Engineer: The target is the MSP domain of D2007.2, an uncharacterized Caenorhabditis elegans protein, and the binder is a nanobody.

Target: GVTVIPRVARFSIEGGLSTHTLMNHSDNRIAVKITCSDNNMYRVTPVYATVEPGQSLPLHIARITSDLIKRDRLCVNILEADGNKEAREIFKKNANTRAPASINMALEA

Starting design: EVQLVESGGGLVQPGGSLRLSCAASGFTFSSYPMSWVRQAPGKGLEWVAVILPDGKNKDYVDSVKGRFTISRDNAKKSLYLQMNSLRAEDTAVYYCARFTLAGDPSGRGGYVRGQGTLVTVSS

Predicted starting complex, target first:
């Protein structure tokens, strides 16, 4: 499987940076795409990546300064990756043919 | 040279306990996420537990939650797995595993793991 730790990113209204680790425990190369419920409030790095079995990937989440308090989510979308293809291309080619597995992360202010 | 050496396996009855240890050398242990993985006879590798460098952030496969505890001692370069309430399905070779970092140009895929230690849970 795949894990992300921690699953919750906490911020103050001053904003800031939260760091998380994605780990691929499966036997397969994966492609990840990270989507967010509010792309104006939050920036995520990377948005696309590939992760080999036994690799870890740092995820960085930045929140702007804002006194708007609401719950948001990141979705870590996962597909098995074949060959040398970039993650962006894998998700583009499979948009209508394969439903990705997903991990939800909570964004809290 | 990177080395991971597992110990503490053995034969135990269902309901028993074992503590596995892993001694690490040849790398900066405190900088890496570490994991226990296992391989039951005739099956592939199964991830069991993971612990981040801080020693606080942990996760487990559902089948072992509440029974197994992963821990680490960064000063001693050691990883541990406390296994309680053991069941027959926990029978496997257990490996200490180091993650590699995605995007590293040195590009070594897969875990770095030791030789394993056998755990047999049987009446």
């Amino acid at each position: 499987g795949v894990t992300v730790i921690p699953r919750v990113a906490r911020f103050s209204i001053e904003g800031g940076l939260s760091t998380h680790t994605l780990m691929n425990h499966s036997d397969n190369r994966i492609a990840v795409k990270i989507t967010c419920s509010d792309n104006n409030m939050y920036r995520v790095t990377p948005v696309y990546a590939t992760v080999e079995p036994g690799q870890s990937l740092p995820l960085h989440i930045a929140r702007i300064t804002s006194d708007l308090i609401k719950r948001d989510r990141l979705c870590v979308n996962i597909l098995e990756a074949d060959g040398n293809k970039e993650a962006r291309e894998i998700f583009k080619k499979n948009a209508n043919t394969r439903a990705p597995a997903s991990i939800n992360m909570a964004l809290e202010a | 040279e990177v080395q991971l050496v597992e110990s503490g396996g053995g034969l135990v009855q269902p309901g028993g306990s074992l503590r596995l240890s892993c001694a690490a050398s040849g790398f900066t242990f405190s900088s890496y996420p570490m994991s226990w993985v296992r391989q039951a006879p005739g099956k592939g590798l199964e991830w069991v537990a993971v612990i981040l460098p801080d020693g606080k952030n942990k996760d487990y496969v559902d089948s072992v939650k509440g029974r197994f505890t992963i821990s680490r001692d960064n000063a001693k370069k050691s990883l541990y797995l406390q296994m309680n309430s053991l069941r027959a399905e926990d029978t496997a070779v257990y490996y200490c595993a180091r993650f590699t970092l995605a995007g590293d140009p040195s590009g070594r895929g897969g875990y770095v793991r030791g030789q394993g230690t056998l755990v047999t849970v049987s009446s």

Where do they meet?

Analyst: Along target strands and loops around I5, M23 to D27, and P53 to P58. The binder's CDR3 pairs backbone to backbone with target G54 and S56. Numbering is sequential along each chain, not an antibody scheme. All structures and outcomes here are computed predictions, untested by experiment.

Engineer: Would P33V+G107R+Y111R make the binder better? P33 in CDR1 grazes target M23 and S56. In CDR3, G107 has no lasting contact, while Y111 hydrogen-bonds to target H25 and rests on G54.

Analyst: Probably, yes, and this becomes the working design. V33 settles against target M23, and R107 stays free. R111 keeps the contact with target G54, bonds to the H25 backbone and forms a salt bridge with D27. That charge pairing plausibly helps, though the substitutions aren't separated.

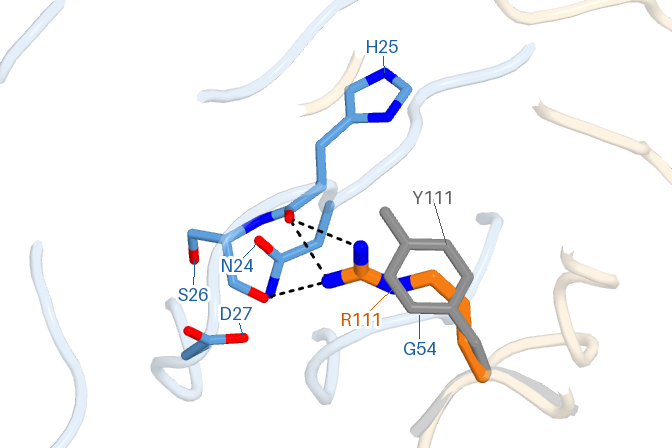
Y111R near target H25, D27 and G54, with the old side chain gray, the new one orange and target residues blue. Throughout, dashed lines are the polar contacts of just the one model drawn; the text goes by what most predictions agree on, which may be fewer bonds.

Engineer: Give a verdict on F99Y+D104S in CDR3: tighter, looser or the same? F99 lies against target M23, H25 and G54 to S56; D104 has no stable partner.

Analyst: Slightly tighter, as predicted, so both carry forward. Y99 covers less of the target but hydrogen-bonds to its H25, and S104 brushes target Q55. The tyrosine hydroxyl may suit that polar histidine ring.

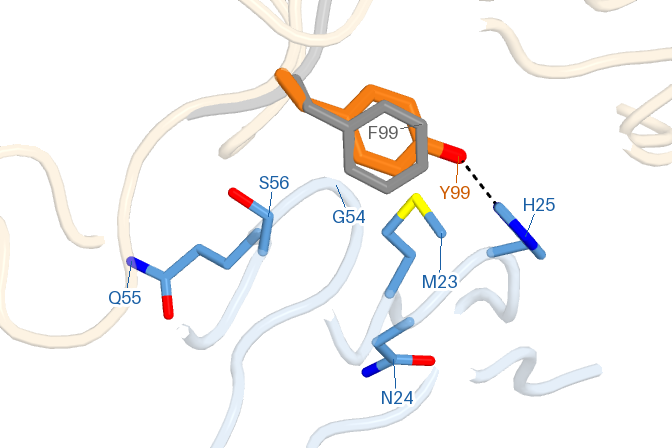
F99Y beside target M23, H25 and G54.

Engineer: What's the likely effect of Y32H+N57T+R111Y? Y32 in CDR1 has no lasting contact, N57 in CDR2 touches target I5, and R111 pairs with target D27.

Analyst: Likely no real change, so the working design stays. H32 is free, T57 still meets target I5, and Y111 loses the salt bridge and the bond to target H25. The other substitutions may offset that loss.

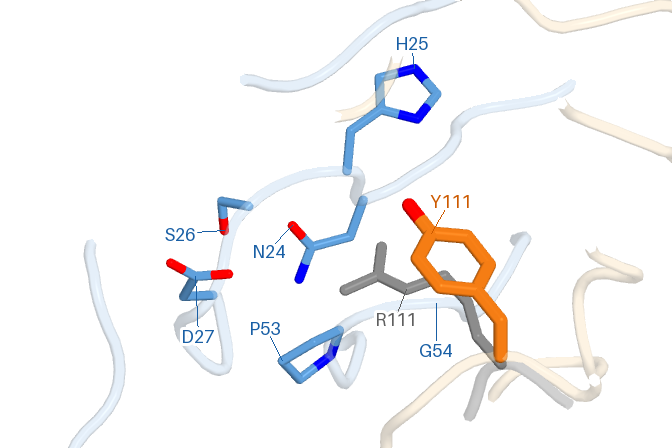
R111Y beside target H25, D27 and G54.

Engineer: Would V33P+L101N improve things? V33 now only grazes target M23 and S56, and L101 in CDR3 leans on target P58.

Analyst: Probably not; it looks worse. P33 contacts target M23, while N101 leaves target P58 and makes a backbone hydrogen bond to Q55. Bonds to the target backbone at P53 and H25 also go. Leucine probably suits the nonpolar proline ring better than an amide does.

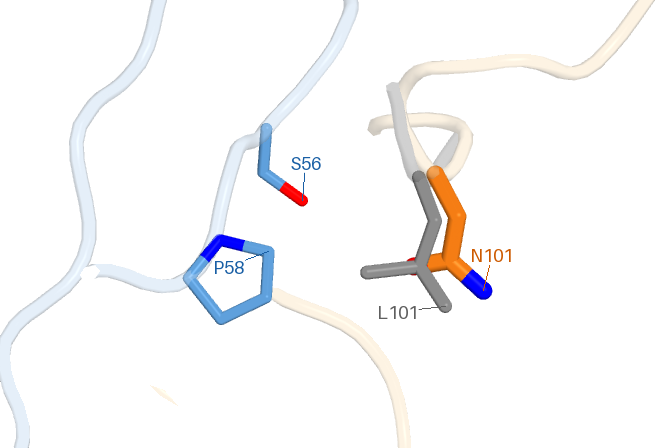
L101N with target S56 and P58.

Engineer: Your verdict on T100S+A102R+G109W? T100 and A102 make the backbone pairing, A102 also touches target Q55 and L57, and G109 skims target P53.

Analyst: Much looser, by prediction. The pairing survives and W109 reaches target R29, E52 and P53, but L101 loses target P58, L52 loses target I5, and G110 loses its bond to target P53. The added bulk may push the loop out of place.

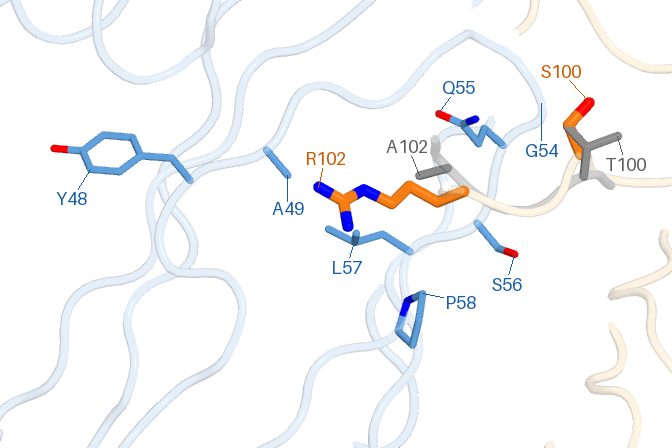
A102R+T100S along target G54 to P58.

Engineer: What should I expect from L101N+G110L? L101 sits on target P58, and G110 shares a backbone hydrogen bond with target P53.

Analyst: Likely a loss in binding. N101 makes only glancing contacts. L110 touches target P53 and G54 without the backbone bond, and R111 loses its salt bridge. Glycine may allow a turn that positions R111, though L101N could share the blame.

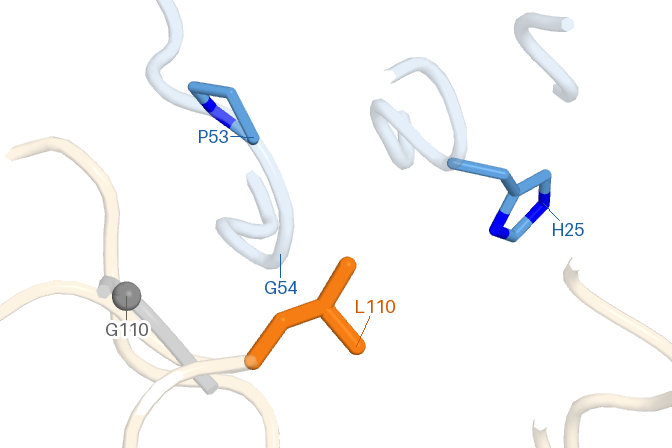
G110L near target H25, P53 and G54, with the old binder laid onto the new pose.

Engineer: Would Y32H+N57Q make a better binder? Y32 has no regular partner, and N57 rests against target I5.

Analyst: Probably, yes, and it becomes the working design. H32 remains free and Q57 still meets target I5, while Y99 slips off target M23. These contacts don't explain the gain, and neither substitution can be credited alone.

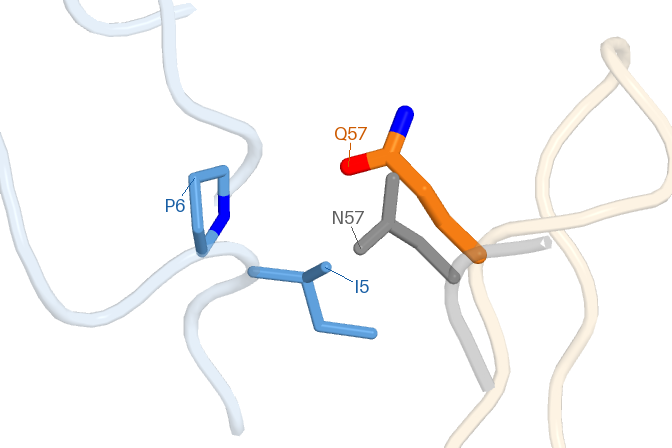
N57Q with target I5 and P6.

Engineer: Tighter, looser or the same for Q57E+L101S+A102S? Q57 touches target I5, L101 covers target P58, and A102 nestles among target V51, Q55 and L57.

Analyst: Looser, in the prediction. E57 stays on target I5, but the serines give up target P58 and V51, despite new hydrogen bonds nearby. All three substitutions add polarity beside nonpolar residues, which may be the cost.

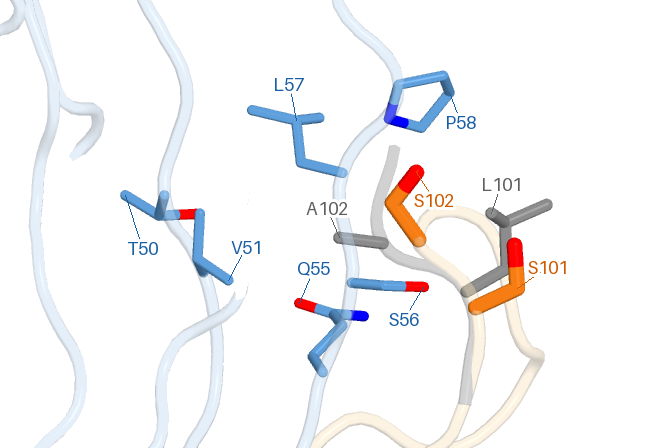
A102S+L101S near target V51, Q55, L57 and P58.

Engineer: What's the likely effect of V33P+Y99L+L101N? V33 contacts target M23, Y99 bonds to target H25, and L101 meets target P58.

Analyst: Likely a slight loss in binding. P33 and L99 both touch target M23, but leucine cannot make the tyrosine's hydrogen bond, and N101 hardly reaches target P58. A new salt bridge from binder R113 to target D27 may soften the loss.

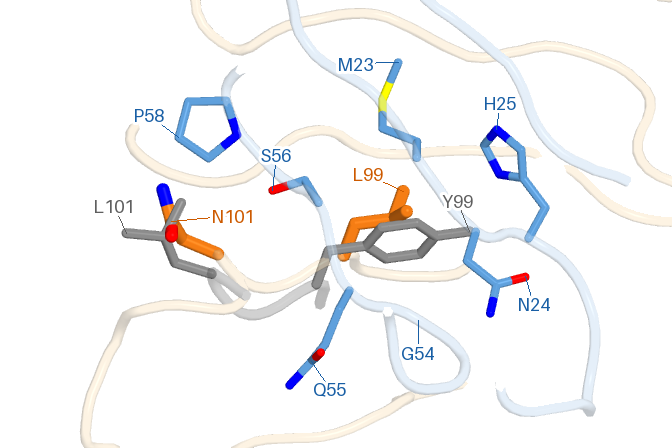
Y99L+L101N near target M23, H25 and P58.

Engineer: Would T100S+L101S+A102S help? T100 pairs with the backbone of target G54 and S56, while L101 and A102 reach target P58 and V51, respectively.

Analyst: Probably not; this candidate looks worse. The backbone pairing holds and hydrogen bonds are added, yet contact with target P58 fades and V51 is lost. Binder R107 also nears the like charge of target R29. Extra hydrogen bonds apparently don't replace nonpolar packing here.

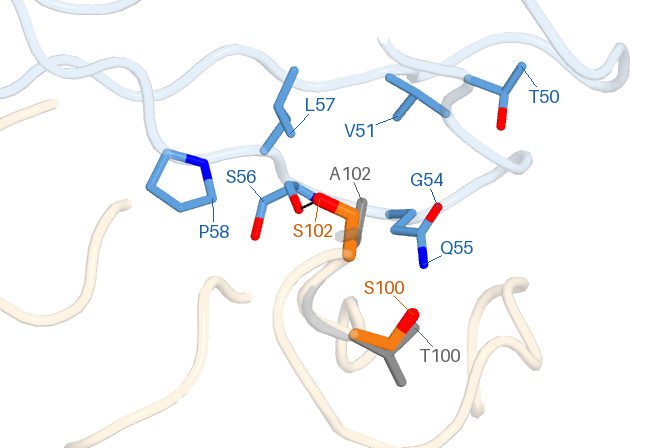
A102S+T100S near target V51, G54 and S56.

Engineer: Give a verdict on Y99F+R111Y. Y99 bonds to target H25; R111 bonds to the backbone of target H25 and S26 and pairs with D27.

Analyst: Looser binding is expected. F99 touches more of the target but lacks the hydrogen bond. Y111 keeps the bond to target H25, losing S26 and D27. Specific polar contacts seem to matter more here than broad aromatic contact.

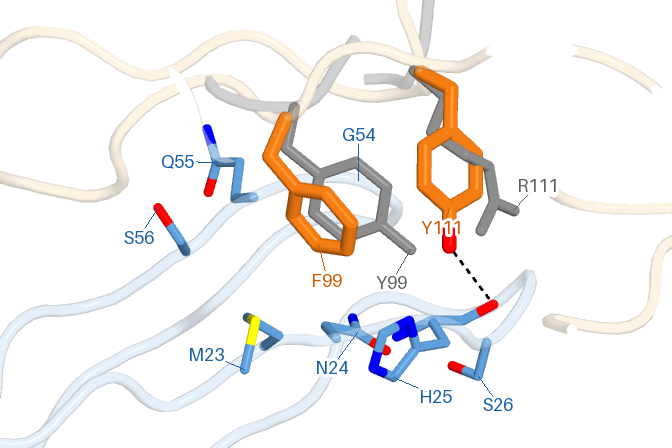
Y99F+R111Y near target M23 to S26 and G54.

Engineer: What would Q57V+G109R likely do? Q57 lies on target I5, and G109 skims target E52, P53 and Q55.

Analyst: Likely weaken binding. V57 keeps target I5, but binder L52 loses it, and R109 finds no lasting partner, even with target E52 nearby. Branched valine may disturb CDR2 packing, or CDR3 may need the glycine's flexibility.

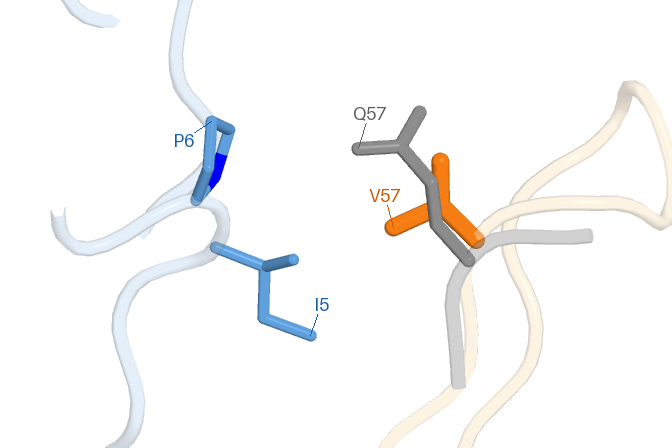
Q57V with target I5 and P6.

Engineer: Would Y99F+L101Y+R111Y be an improvement? The current residues engage target H25, P58 and D27, respectively.

Analyst: Probably not; it looks worse. The hydroxyl bond and salt bridge disappear again, and Y101 leaves target P58, merely brushing Q55 and S56. Y99F+R111Y already looks worse without L101Y, so the larger ring offers no apparent rescue, though its own effect is unclear.

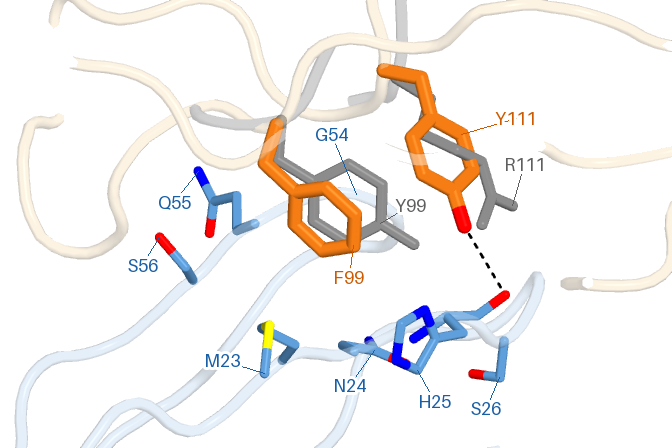
Y99F+R111Y beside target H25, S26 and G54 to S56.

Engineer: And the verdict on Y99S+A102Q? Y99 lies against target H25 and G54, and A102 fits among target V51, Q55 and L57.

Analyst: Far looser, as modelled. S99 bonds to the backbone of target G54 but abandons H25. Q102 bonds to the backbone of target T50 but loses V51 and Q55. Removing the ring probably leaves a gap, and glutamine may be too large for alanine's niche.

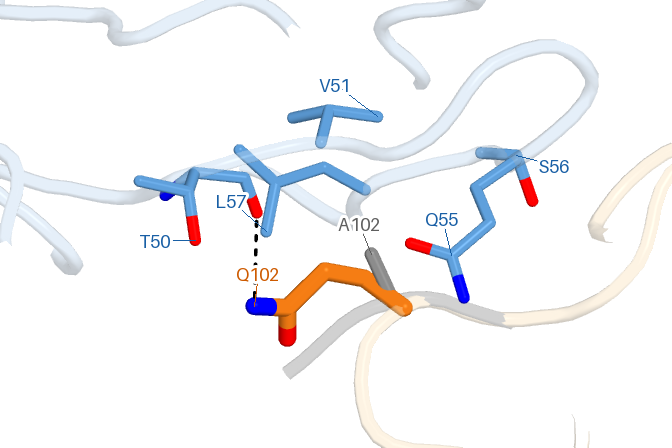
A102Q among target T50, V51, Q55 and L57.

Engineer: Which design comes out best overall?

Analyst: The working design carrying Y32H+P33V+N57Q+F99Y+D104S+G107R+Y111R. It is predicted to be far better than the start, with a confidently modelled interface.

Final design: EVQLVESGGGLVQPGGSLRLSCAASGFTFSSHVMSWVRQAPGKGLEWVAVILPDGKQKDYVDSVKGRFTISRDNAKKSLYLQMNSLRAEDTAVYYCARYTLAGSPSRRGGRVRGQGTLVTVSS

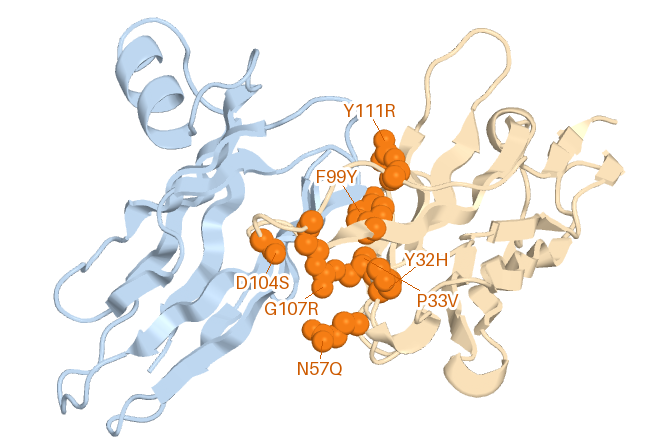
The whole final complex, with the target pale blue, the binder pale orange and side chains that differ from the start as orange spheres.

Engineer: So what does this target want from a binder?

Analyst: The predictions favor nonpolar cover for target I5 and M23, supplied by binder V33, V50 and L52, with framework W47 against target T3 and H25. Glutamine is favored at binder position 57, at least alongside H32.

In CDR3, they favor backbone bonds from T100, A102 and G110 to target G54, S56 and P53. That goes with leucine at 101 against target P58 and a small alanine at 102 beside target V51 and L57. The polar contacts call for tyrosine at 99, bonding to target H25, and arginine at 111, pairing with target D27.

They disfavor candidates with polar replacements at binder positions 101 and 102, bulk at 102, 109 or 110, or no ring at 99. Because the substitutions come in groups, each single-position preference remains an inference.